# Changing a minibinder against a bacterial serine-tRNA synthetase domain protein

The target was a bacterial serine-tRNA synthetase type 1 N-terminal domain-containing protein.

Target sequence: MGLLQRLKDDLRTGIATLRLGTVHAAGRALEETELLRMRLEARKLDQQLSDLYKDIGERAVDMKERGETAEHILHDPEVGRLVREVQALKESRKKLEAEMDEIRNEQ

Starting minibinder: SSSSSSSSSSRSAAAAEAAAEIIETLEEVLEEIESLEQSGGGPDSEETLAELYEMERRLKRQLRRLA

Predicted complex (target, then binder):
């Protein structure tokens, strides 16, 4: 029996004894949990962005070591694809940040 | 999403729904912790683990407040 199952069993047992103020506690817990989930998602997006930047840098260094010109590196189709992925993730990160700000301002 | 038909049932459903959301989020945090511990860490992994442990503690506290 893992931690998750024990927590589920405890809450099922305790729900029948909840006080009137518990609805407000549940609402506040959901708001905090949503913000924590958004922080976790933002971390995952930042990790993905970091990986993409590394991929771009590695490819640019490899091309330079092979004697490719800066012009050729900047127009490389794979570099272009990676840059577009970065732009898409940046847009997602911006939307997530705006959502977190909205929740914080409503508190 | 669940439906409810009484006020007593509504309060129990709200607490159960909140608990389920917290548990799902806690599962995600625990999975990320396990992933970082298995992969071995770079210099950034210590800071990341500390933040994840803080999230775990806060989620567990929220669960205790509902019980």
């Amino acid at each position: 029996m893992g931690l998750l199952q024990r927590l589920k069993d405890d809450l099922r047992t305790g729900i029948a004894t909840l006080r009137l103020g518990t609805v407000h506690a549940a609402g506040r817990a959901l708001e905090e949990t949503e913000l924590l989930r958004m922080r976790l998602e933002a971390r995952k997006l930042d990790q993905q962005l970091s990986d993409l930047y590394k991929d771009i840098g590695e490819r640019a260094v490899d091309m330079k070591e092979r004697g490719e010109t800066a012009e050729h590196i900047l127009h490389d189709p794979e570099v272009g694809r990676l840059v577009r992925e970065v732009q898409a993730l940046k847009e997602s990160r911006k939307k997530l940040e705006a959502e977190m700000d909205e929740i914080r301002n409503e508190q | 999403s669940s439906s409810s038909s009484s006020s007593s049932s509504s309060r129990s459903a709200a607490a159960a729904e909140a608990a389920a959301e917290i548990i799902e989020t806690l599962e995600e945090v625990l999975e990320e912790i396990e992933s970082l511990e298995q992969s071995g860490g770079g210099p950034d992994s210590e800071e990341t683990l500390a933040e994840l442990y803080e999230m775990e503690r806060r989620l567990k506290r929220q669960l205790r407040r509902l019980a």

All structures and changes in binding described here were predicted by computation, not measured.

Design 1. The first changes were A15E, I22F, E28Y and L63N. In the starting binder, Ile22 rested on target Thr33 and Leu63 on target Leu11, while Ala15 and Glu28 only grazed the target. The combination was strongly disfavored by the calculation, and the starting design remained the current lead. No reliable binding arrangement emerged, so contacts could not explain the result, although polar asparagine was plausibly a poor partner for target Leu11.

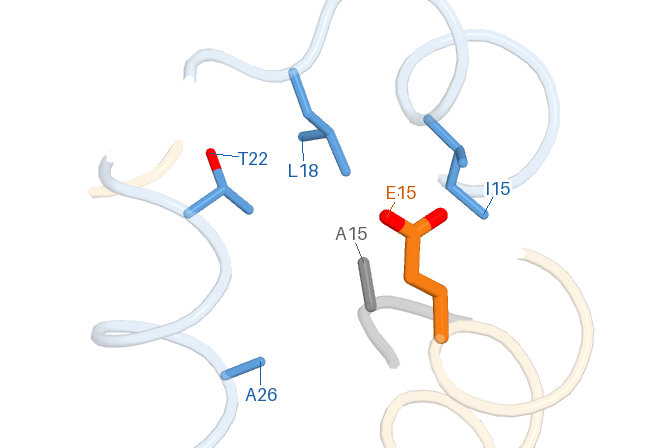
A15E laid onto the starting pose, with the old side chain gray, the new one orange and target Ile15, Leu18, Thr22 and Ala26 blue. These views use one predicted model apiece and draw its polar contacts as dashes; only those that persist from model to model count as bonds in the text.

Design 2. E27I, E28S, R58L and L66D came next. Binder Arg58 had formed a salt bridge with target Glu32 and touched target Leu36, and Leu66 had met target Ala26; the two replaced glutamates made little or no contact. This design scored far below the current lead and was dropped. It too could not be placed with confidence. Losing a salt bridge or charging a nonpolar contact may have hurt, but neither was tested alone.

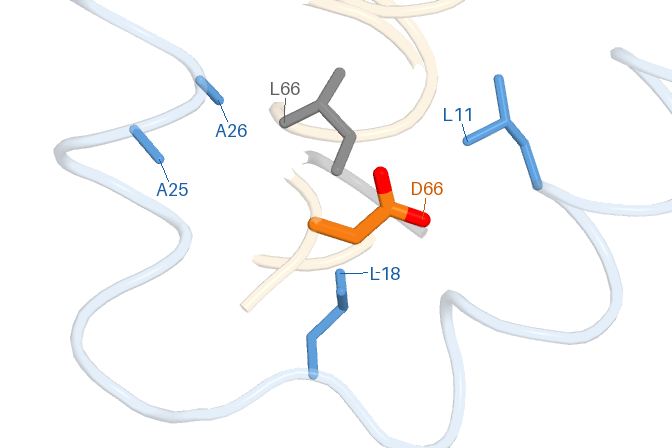
L66D laid onto the starting pose, with target Leu11, Leu18, Ala25 and Ala26.

Design 3. A15G and L66I altered one residue in each binder helix. Ala15 had brushed target Leu18 and Ala26, and Leu66 had leaned on that same alanine. Predicted binding was essentially unchanged, and the current lead stayed. Gly15 made no lasting contact, while Ile66 skimmed target Ala25, Ala26 and Ala29. Trimming a marginal contact and exchanging similar hydrophobic side chains apparently mattered little.

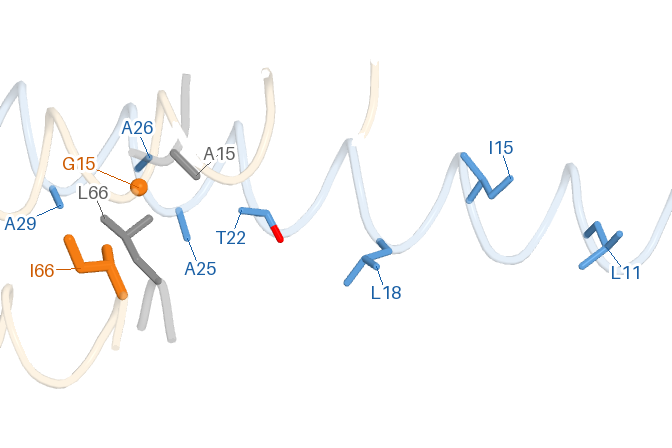
L66I and A15G, with target residues including Leu18, Ala25, Ala26 and Ala29.

Design 4. S39R was paired with Q62I. Binder Ser39 had no stable partner, whereas Gln62 lay against target Ala29 and Glu32 and hydrogen-bonded to the latter. The modelled interface improved, and this became the current lead. The new Arg39 reached target Gln47 and formed a salt bridge with target Asp51. Ile62 kept the packing without the hydrogen bond, and binder Arg65 now paired with target Glu32, as did binder Glu54 with target Arg39. The added charge pairs probably helped, though neither change could be credited alone.

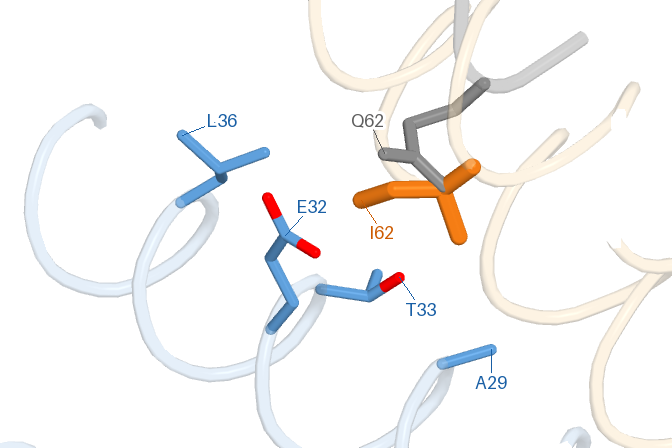
Q62I beside target Ala29, Glu32, Thr33 and Leu36.

Design 5. The changes were L36I and R58F. Binder Leu36 had only just reached target Gln47; Arg58 paired with target Glu32 and touched target Leu36, but sat near the like-charged target Arg39. The pair was predicted to weaken binding and was not kept. Ile36 had no steady partner, and Phe58 covered target Glu32 and Leu36 without a salt bridge. Binder Glu54 also lost its bridge to target Arg39. Relieving the repulsion seemingly did not repay the lost charge pairs.

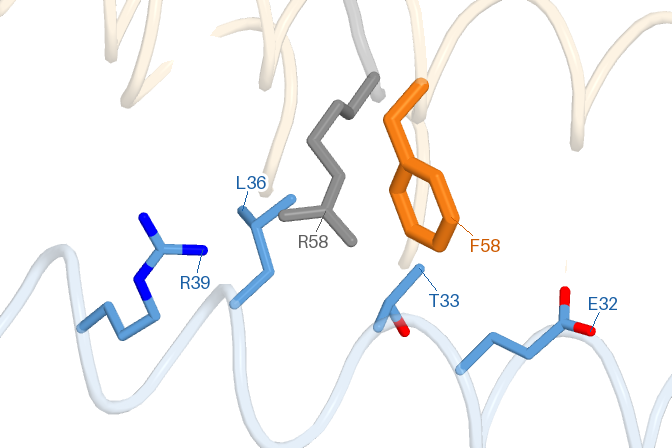
R58F beside target Glu32, Thr33, Leu36 and Arg39.

Design 6. E32Y and M55I replaced two binder residues that touched target Leu40, with Met55 also contacting target Arg39. The design outperformed the current lead in silico and took its place. Tyr32 lay against target Leu40 and Arg43 and hydrogen-bonded to the arginine, while Ile55 settled on target Leu36. The binder shifted, bringing its Ile22 and Ile23 onto target Leu18. Tyrosine's ring and hydroxyl likely suited this mixed nonpolar and charged patch, but either change could have driven the gain.

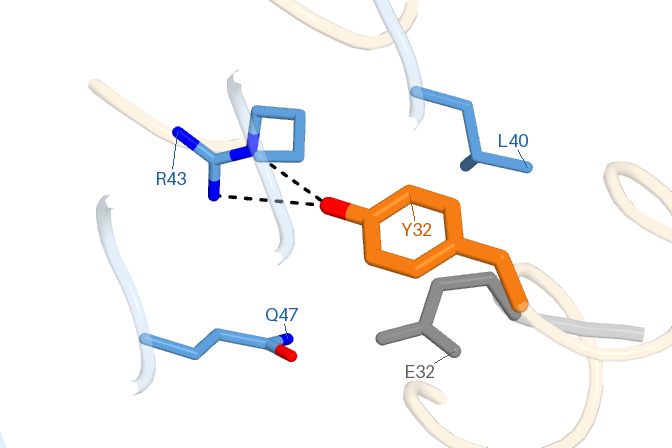
E32Y with target Leu40, Arg43 and Gln47, the old binder laid onto the new pose.

Design 7. S4G, S6L and S10E changed N-terminal serines that had no regular target contact, and E51D shortened a glutamate paired with target Arg39. The calculation favored the set, and all four changes entered the current lead. The N-terminal replacements still made no steady contact, but binder Asp51 bridged both target Arg39 and Arg43, despite lying near target Asp46. Binder Ala15 also gained contact with target His24. The double salt bridge was the most visible explanation, although indirect N-terminal effects could not be excluded.

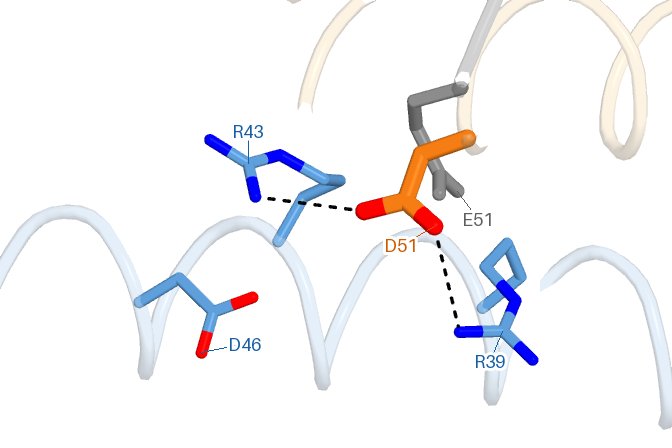
E51D with target Arg39, Arg43 and Asp46.

Design 8. A15W and T25L enlarged two side chains in the binder's first helix. Ala15 had touched target His24, and Thr25 had nestled among target Thr33, Leu36 and Arg37. The modelled interface deteriorated sharply, so both were discarded. Trp15 found no stable partner and Leu25 lost target Thr33. The pose moved, taking binder Ala18 and Ile22 off target Ala26. One or both sites probably lacked room for the extra bulk.

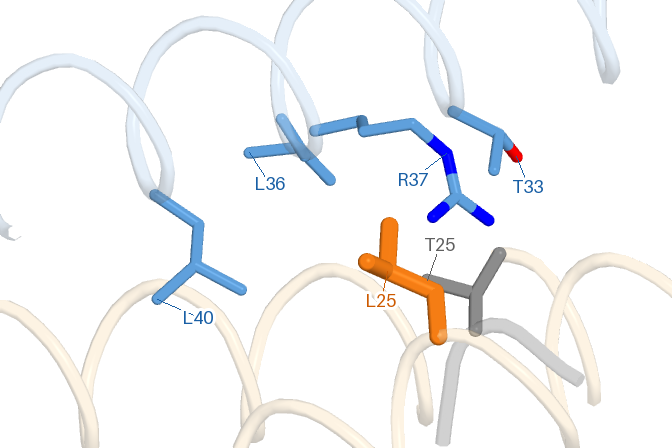
T25L with target Thr33, Leu36, Arg37 and Leu40, the old binder laid onto the new pose.

Design 9. In the second helix, L52E accompanied E56K. Both original residues had contacted target Leu3 and Leu7, and Glu56 also formed a salt bridge with target Arg6 while lying near target Asp10. Binding was predicted to weaken greatly, and the current lead stood. Glu52 merely grazed the target leucines, Lys56 retained only target Leu7, and binder Asp51 lost its bridge to target Arg39. Placing charge against leucines and reversing a paired charge were both plausible costs.

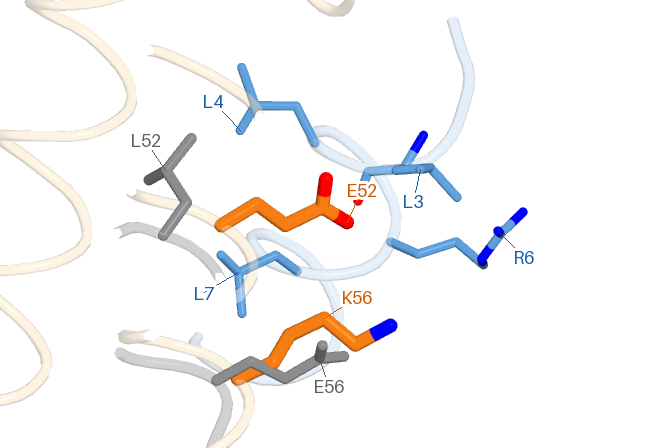
E56K and L52E with target Leu3, Leu4, Arg6 and Leu7.

Design 10. L30V was combined with E56L. Binder Leu30 had rested on target Lys8 and Leu11, and Glu56 had engaged target Leu3, Arg6 and Leu7. The result scored far below the current lead and was set aside. In a shifted pose, Val30 touched target Leu4 instead, and Leu56 kept only target Leu7. Both replacements of Glu56 had thus removed the bridge to target Arg6, suggesting that it mattered, though each came with another change.

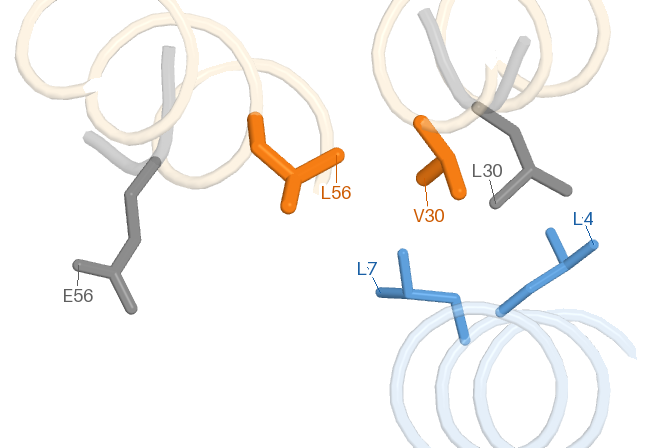
L30V and E56L with target Leu4 and Leu7, the old binder laid onto the new pose.

Design 11. T25D came with the reversion D51E. Binder Thr25 had contacted target Thr33, Leu36 and Arg37, and binder Asp51 had bridged target Arg39 and Arg43. The calculation heavily disfavored the pair, and neither was retained. Asp25 gained a salt bridge to target Arg37 but lost target Leu36 and sat near the negative target Glu34. Glu51 bridged only target Arg39. The new charge pair apparently could not offset the repulsion, lost packing and lost bridge.

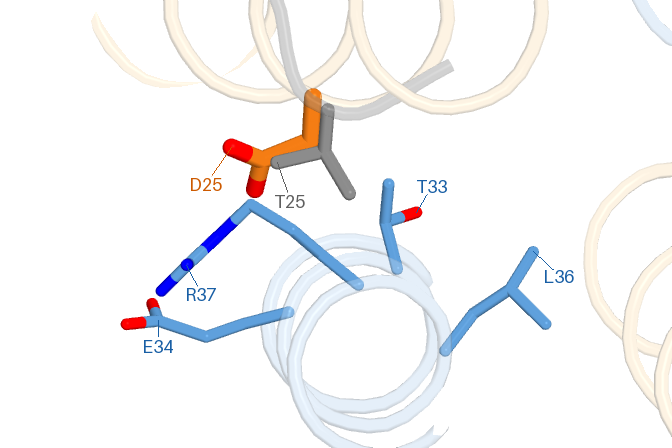
T25D among target Thr33, Glu34, Leu36 and Arg37.

Design 12. E27W and I55Y introduced two aromatic rings. Binder Glu27 had touched target Ile15 and paired with target Arg19, while Ile55 sat on target Leu36. This design underperformed by a wide margin in silico and was dropped. Trp27 made no persistent contact, and Tyr55 met target Arg39 and Leu40 instead of Leu36. The binder moved, and its Ile22 left target Leu18 and Ala26. The missing salt bridge or the bulk at position 55 may have upset the fit.

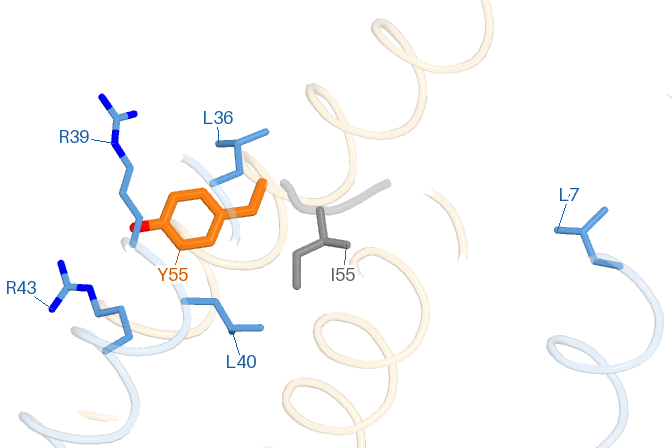
I55Y with target Leu7, Leu36, Arg39, Leu40 and Arg43.

Design 13. I23F and R39T both lay in the first helix, where Ile23 had contacted target Leu18 and Arg19, and binder Arg39 had hydrogen-bonded to target Gln47. Predicted binding weakened markedly, leaving the current lead in place. Phe23 turned to target Leu11, Thr39 had no steady partner, and the pose shifted. Binder Glu28 gained salt bridges to target Arg37 and Lys44, but these seemingly could not compensate for losses such as the packing around target Leu18.

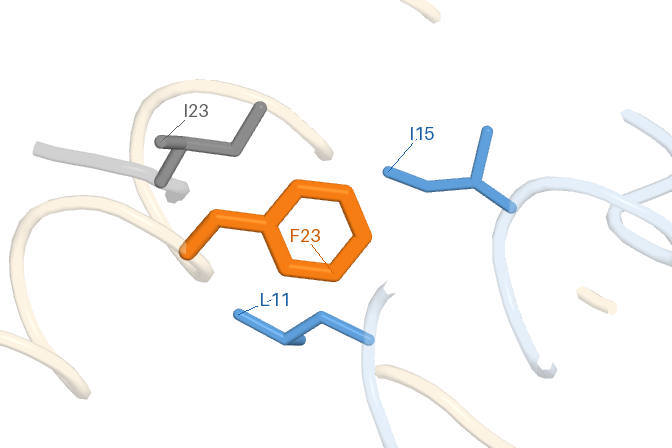
I23F with target Leu11 and Ile15, the old binder laid onto the new pose.

Design 14. The changes were A18F and L66K. Binder Ala18 had touched target Ala26 and Leu30, and Leu66 by now sat among target Leu18, Val23, Ala26 and Ala29. The design scored below the current lead and was not adopted. Phe18 kept only target Leu30, and Lys66 made no lasting contact. As with the earlier aspartate at position 66, a charged side chain probably suited this nonpolar patch poorly, though Phe18 may have contributed.

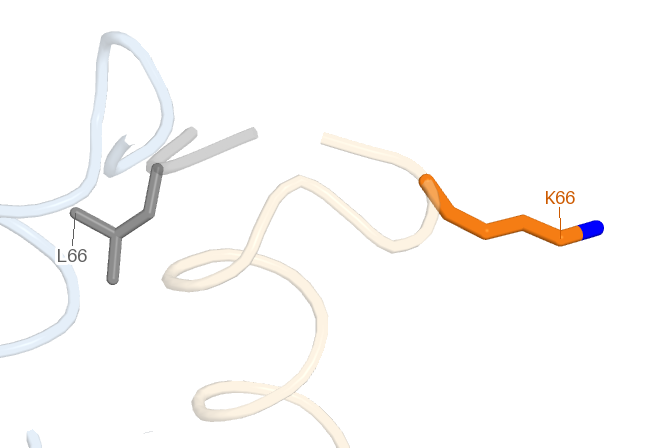
L66K, the old binder laid onto the new pose, with no target residue near enough to be drawn.

Design 15. L26W was tried with D51Y. Binder Leu26 had lain against target Leu11, Gly14 and Ile15, and binder Asp51 had paired with target Arg39 and Arg43. The modelled interface deteriorated greatly, and the current lead was kept. Trp26 preserved its contacts, adding target Leu18 and a hydrogen bond to target Thr33. Tyr51 touched target Arg39 and hydrogen-bonded to the backbone of target Leu40, but both salt bridges vanished. Their loss, with reduced packing at binder Ala18 and Thr25, may have outweighed the additions.

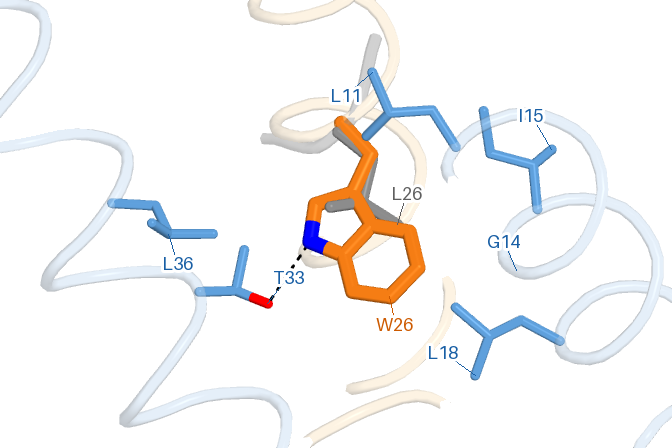
L26W with target Leu11, Gly14, Ile15, Leu18, Thr33 and Leu36.

Design 16. T25V and T48A replaced two binder threonines. Thr25 had fitted against target Thr33, Leu36 and Arg37, and Thr48 had hydrogen-bonded to target Arg43. Together they were predicted to strengthen binding, and both were carried forward. Val25 kept the same neighbors, Ala48 rested against target Arg43, and binder Glu28 gained a salt bridge to target Arg37. Unlike leucine or aspartate, valine preserved threonine's branched shape while shedding its hydroxyl, which likely suited the site, although its effect was not separated from that of T48A.

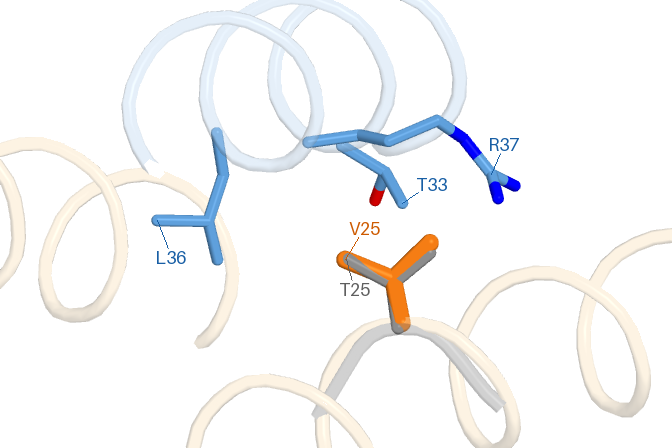
T25V with target Thr33, Leu36 and Arg37.

Design 16 was the best overall, scoring far above the start with a confidently predicted interface. It carried S4G, S6L, S10E, T25V, E32Y, S39R, T48A, E51D, M55I and Q62I.

Final sequence: SSSGSLSSSERSAAAAEAAAEIIEVLEEVLEYIESLEQRGGGPDSEEALADLYEIERRLKRILRRLA

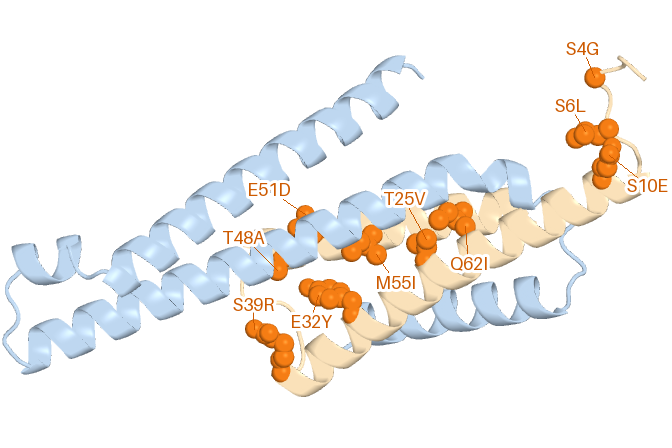
The whole final complex, with the target pale blue, the binder pale orange and side chains that differ from the start as orange spheres.

Against this target, the predictions favored a core of modestly sized nonpolar side chains on both binder helices. Ile22, Ile23 and Leu66 gathered around target Leu18; Leu26 and Leu30 covered target Leu11; and the branched Val25, Ile55 and Ile62 met target Leu36. A larger ring was accommodated at binder position 32, where tyrosine lay against target Leu40, Arg43 and Lys44.

Around that core, the calculation favored complementary charges: a short acid at binder position 51 for target Arg39 and Arg43, glutamates at 27 and 56 for target Arg19 and Arg6, and arginines at 39 and 58 for target Asp51 and Glu32, respectively. It disfavored designs that removed these pairs, put charge at binder positions 25, 52 or 66, or added bulk at 15, 18, 23, 25, 26 or 55. Because the changes always came in groups, each of these single-position preferences remained an inference.